Student: The target is a peptidoglycan-binding protein from Pseudomonadota, possibly a single domain of it: MSTVSGTTWVQQFPTSTSVADLSADFSAAVSRFIAALRDAGAQVSIAATLRPPERAYLMHYAWRIAQEQLDPATVPAMDGVDIDWTHRNAQGQTQLQQARQAAAQMVTGYGIVYRPALTSRHTEGRAIDMNITQYLNKSVATAAGQAQTLTTAAQLHALGAGYGVHKLASDPPHWSDDGH

The starting design is a 93-residue minibinder: DEYLEKAKMQQLMKKAYYAVMGRPDNEEEEESEEEKEKKFKKYMKELYEKYGKDNPEVEKAIKLLLKNYKNLEPEEIYDILQEIPKKYFRKRQ

Where do they meet?

Tutor: The binder's first helix lies along target V107 to Y114, also reaching V10, Q11 and P172. The following loop meets target Y114, and the fourth helix meets target H157, P172 and P173. Every structure and binding outcome here is computed, not measured.

Student: Call the best design so far the parent sequence. Binder loop residue R23 grazes target Y114. Is the R23Q candidate an improvement?

Tutor: No, it's a predicted step backward. Glutamine rests against Y114, but binder Q11 loses contact with target T108, which may outweigh that gain.

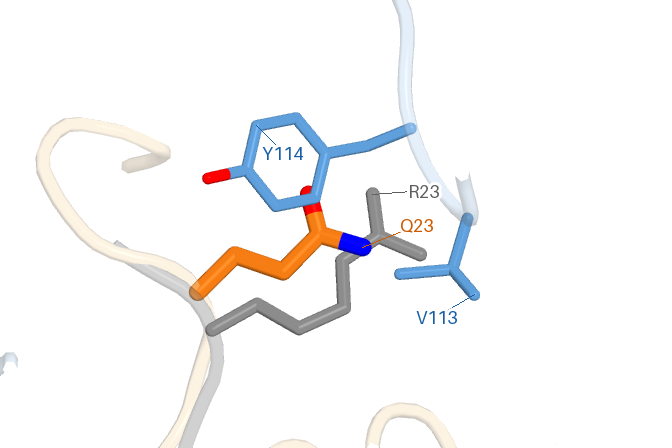
R23Q beside target V113 and Y114, with the old side chain gray, the new one orange and target residues blue. Dashes in these pictures mark polar contacts in a single prediction; the discussion ignores those that don't recur across predictions.

Student: Binder Y3 touches target V10 and Q11, and binder D25 touches target Y114. The binder's own Q11 hydrogen-bonds to the target backbone at V107 and I112 and contacts T108, G111 and V113. Do Y3F, Q11M and D25K together improve or spoil binding?

Tutor: They are predicted to spoil it badly. No reliable bound arrangement emerges, and the blame can't be assigned to one replacement.

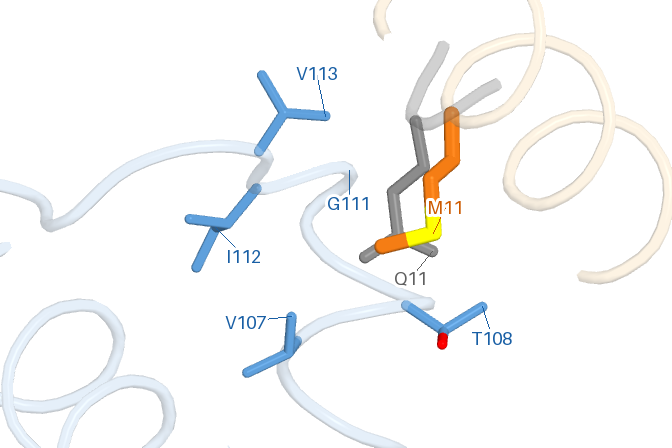
Q11M among target V107, T108, G111, I112 and V113.

Student: Is D25Q, at that loop contact with target Y114, an upgrade or a downgrade?

Tutor: A predicted downgrade. Glutamine finds no lasting contact, and binder Q11 loses its hold on target V107 and T108. Aspartate may help seat both loop and helix.

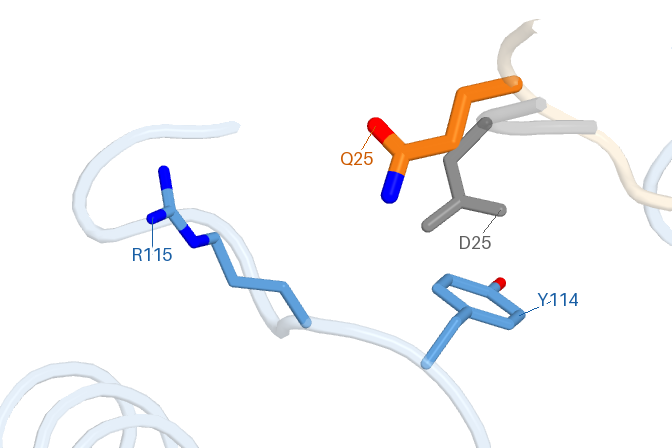
D25Q near target Y114 and R115.

Student: Y18, in the binder's first helix, lies against target V113 and Y114. Does Y18D improve on the parent sequence?

Tutor: No, modelled binding slips. Aspartate hydrogen-bonds to Y114 but leaves V113. Binder P24 gains target S170, while binder Y3, Q11 and K14 all shed interactions. The ring probably supplies nonpolar surface that steadies the helix.

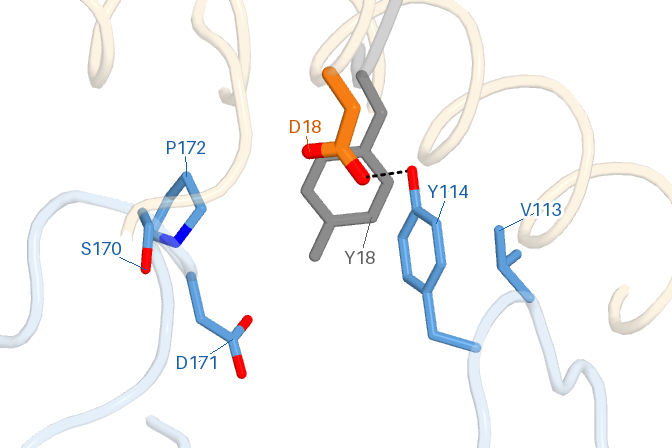
Y18D with target V113, Y114 and S170.

Student: Binder A7, earlier in that helix, sits against target G109. Does A7L help or harm?

Tutor: It is expected to harm binding greatly, leaving no convincing complex. Glycine lets a helix approach closely, and leucine's branched, nonpolar end may fit poorly there.

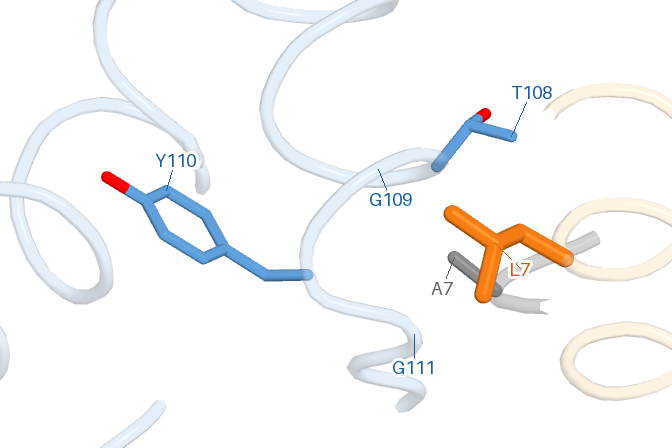
A7L facing target T108 through G111.

Student: Binder Q11 bonds to the target backbone at V107 and I112. Is Q11R an upgrade or a downgrade?

Tutor: A computed downgrade. Arginine keeps the I112 bond and the surrounding packing but loses the V107 bond. A longer, charged side chain seems less suited to this stretch of backbone.

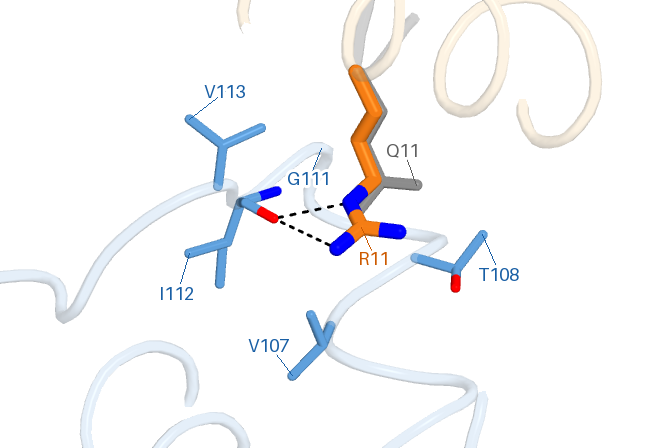
Q11R among target V107, T108, G111, I112 and V113.

Student: D79, in the binder's fourth helix, just brushes target T133. Is D79N an improvement?

Tutor: Yes, a predicted improvement, and it joins the parent sequence. Asparagine only skims target N131 and T133, so the contacts explain little. Removing the negative charge may help.

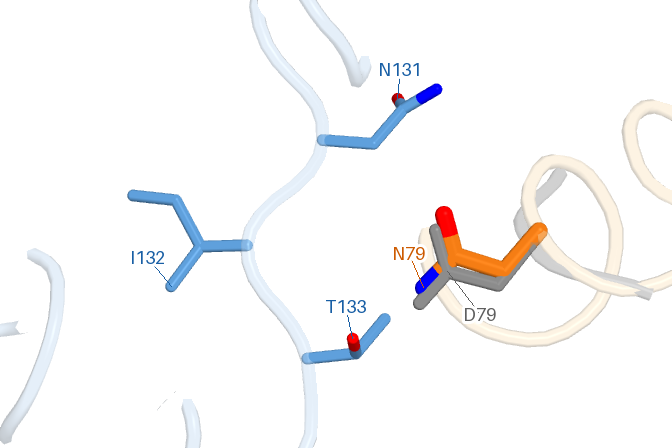
D79N beside target N131, I132 and T133.

Student: In this parent sequence, binder Q11 contacts target T108, G111 and V113 and bonds to the I112 backbone. Does Q11M alone improve or spoil binding?

Tutor: It tends to spoil it in the predictions. Methionine preserves the packing but cannot donate that hydrogen bond, a likely cost. Binder Y3 also loses a bond to the backbone of target V10.

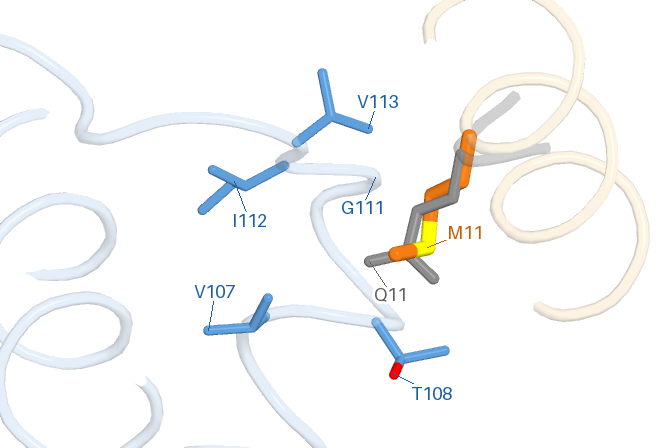
Q11M with target T108, G111, I112 and V113.

Student: And Q11H, replacing the same glutamine: upgrade or downgrade?

Tutor: A predicted downgrade. Histidine keeps the I112 bond and touches target V107, and binder L4 reaches target T7. But histidine and binder K14 both lack contact with target V113, and binder Y3 loses its V10 bond. Glutamine's shape apparently matters alongside its hydrogen bonding.

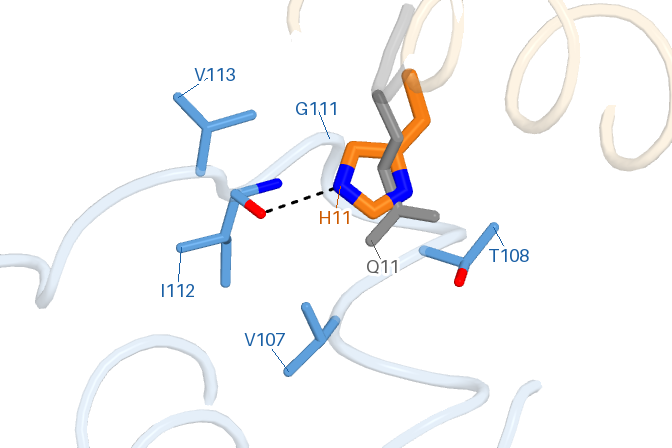
Q11H with target V107, I112 and V113.

Student: Y17, in the binder's first helix, leans on target P172. Is Y17H an improvement?

Tutor: No, it's predicted to be on par, so tyrosine stays. Histidine also leans on P172, suggesting that this contact doesn't require tyrosine.

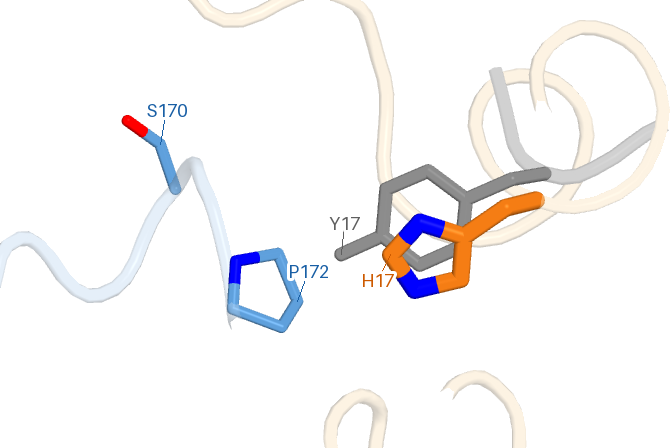
Y17H near target S170 and P172.

Student: Binder A7 meets target G109, binder P74 grazes target P172, and binder N79 skims target N131 and T133. Do A7L, P74A and N79D together help or harm?

Tutor: Predicted binding suffers greatly, with no dependable placement of the binder. A7L did that alone earlier, making it the main suspect, though the others may contribute.

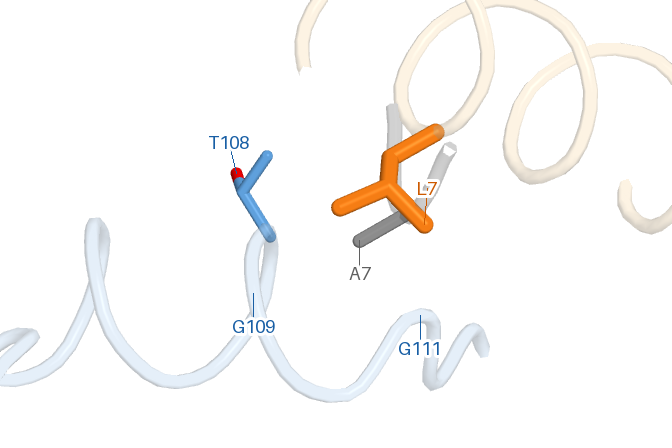
A7L beside target T108, G109 and G111.

Student: L4, near the binder's start, lightly touches target T108 and G109. Is L4K an upgrade or a downgrade?

Tutor: A large predicted downgrade, without a credible complex. Despite leucine's faint contact, this spot may be too sheltered from water to accept a charge.

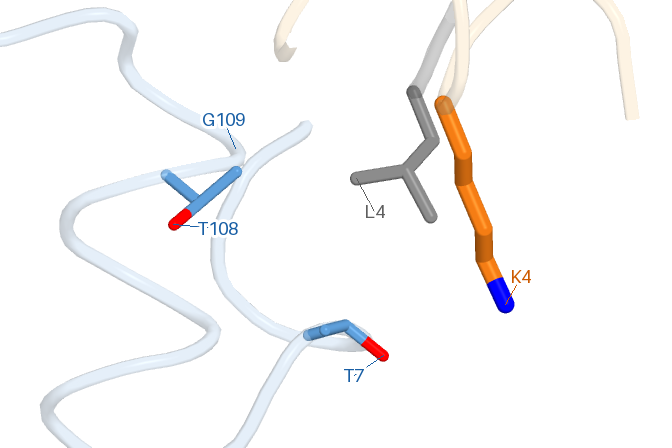
L4K near target T7, T108 and G109.

Student: Binder K14 hydrogen-bonds to the backbone of target G111 and lies against V113. Is K14D an improvement?

Tutor: No, it's a long step backward in the predictions, and the binder has no well-defined position. Aspartate is short and cannot donate a bond to a backbone carbonyl, so it probably forfeits both interactions.

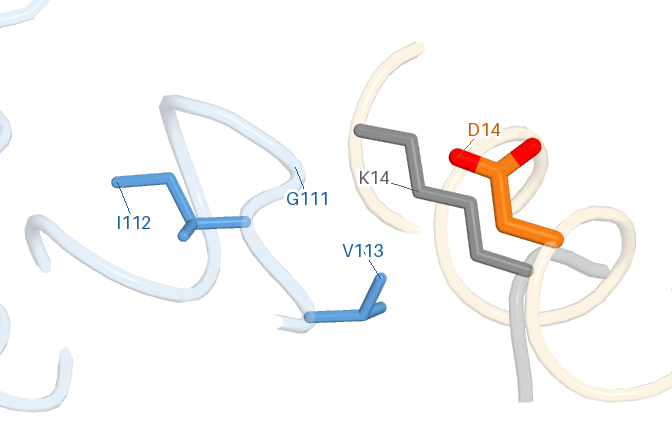
K14D facing target G111, I112 and V113.

Student: Binder K15 also rests on target V113. Does K15Y, combined with L4K and K14Q at the positions just discussed, improve or spoil binding?

Tutor: The combination is expected to spoil it severely, with no trustworthy arrangement to inspect. L4K alone could account for that, so we learn little about the other replacements.

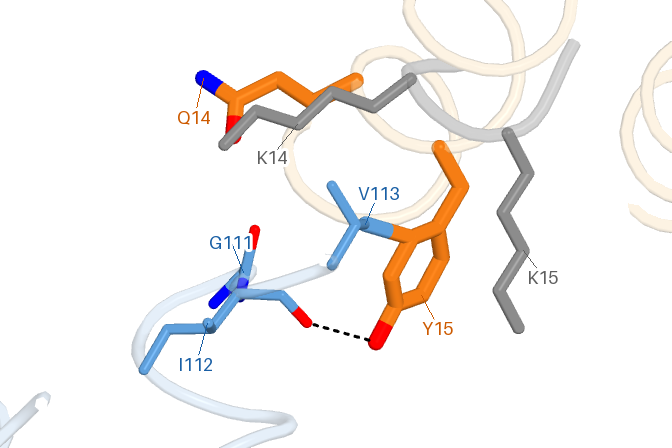
K14Q and K15Y beside target G111, I112 and V113.

Student: Back at binder Y17, against target P172, is Y17I an upgrade or a downgrade?

Tutor: A predicted upgrade, carried into the parent sequence. Isoleucine only grazes P172, but binder M21 now meets target S170 and P172, and binder D25 meets target Y114, although binder Q11 leaves target T108. Trading a ring for a compact aliphatic group may let neighbors settle closer.

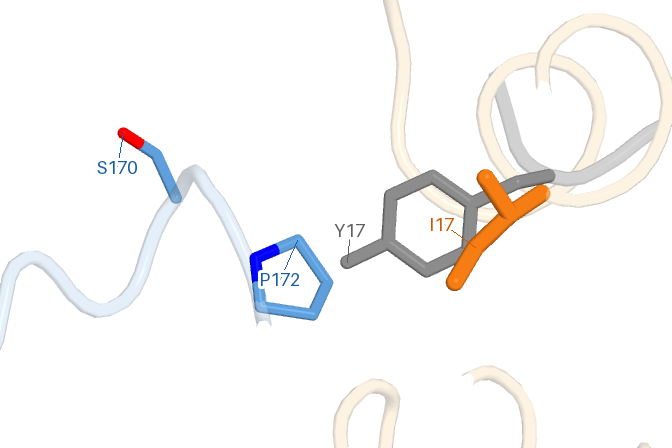
Y17I near target S170 and P172.

Student: Binder N79 now sits against target T133. Is the reversal, N79D, an improvement?

Tutor: No, a computed step backward, so asparagine stays. Aspartate keeps T133 and even adds a hydrogen bond to target N131. Perhaps drawing its charge out of water costs more than the bond repays.

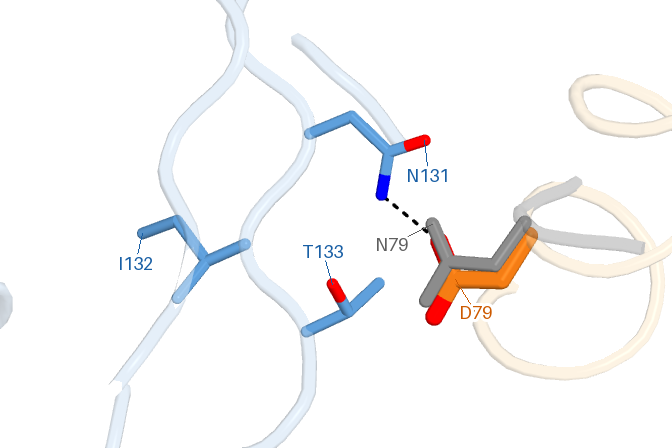
N79D beside target N131, I132 and T133.

Student: Binder L4 brushes target T108 and G109, binder A7 meets G109, and binder loop residue N26 has no lasting contact. Do L4F, A7Q and N26E together improve or spoil binding?

Tutor: They are predicted to improve it, and all are kept. Phenylalanine covers target T7, V10, T108 and G109, glutamine contacts target G109 and G111, and glutamate finds no steady partner. Binder Y3 trades a hydrogen bond with target R55 for one with the G109 backbone. Broader packing is a plausible reason, but no replacement can take individual credit. Position 7 evidently has room for an unbranched polar side chain in this setting.

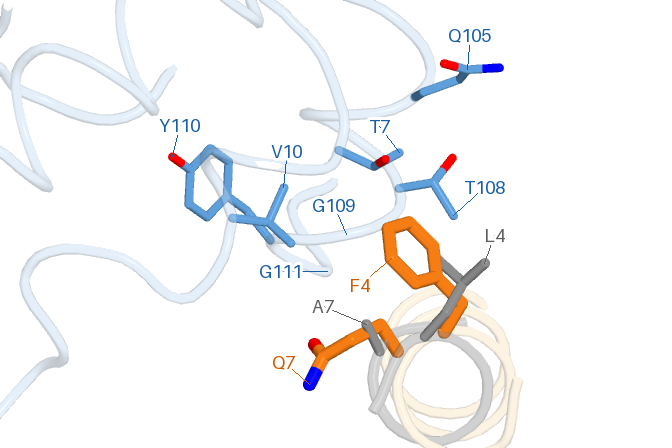
L4F and A7Q with target T7, V10, T108, G109 and G111.

Student: Which candidate is best overall?

Tutor: That one, carrying L4F, A7Q, Y17I, N26E and D79N. Its predicted binding is far better than the start's, and its interface is modelled with confidence: DEYFEKQKMQQLMKKAIYAVMGRPDEEEEEESEEEKEKKFKKYMKELYEKYGKDNPEVEKAIKLLLKNYKNLEPEEIYNILQEIPKKYFRKRQ

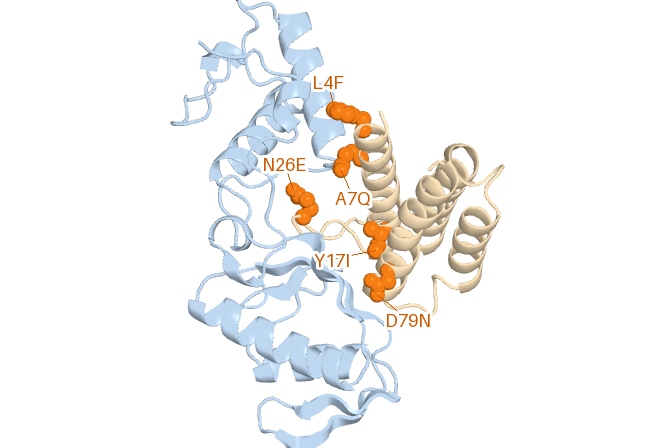
The whole final complex, with the target pale blue, the binder pale orange and side chains that differ from the start as orange spheres.

Student: What does this target want from a binder?

Tutor: The predictions favor a helix that hydrogen-bonds to exposed target backbone, with binder Q11 reaching V107 and I112 and binder K14 reaching G111. Around these they favor nonpolar packing: binder Y18 on target V113 and Y114, binder I17 and M21 by target P172, and a hydrophobic residue at binder position 4, with alanine or, alongside F4, glutamine at 7. At the binder's edges, they favor keeping R23 and D25 by target Y114, and neutral N79 by target T133. They disfavor lysine at binder position 4, leucine at 7, methionine, arginine or histidine at 11, and aspartate at 14, 18 or 79, even where it adds a hydrogen bond.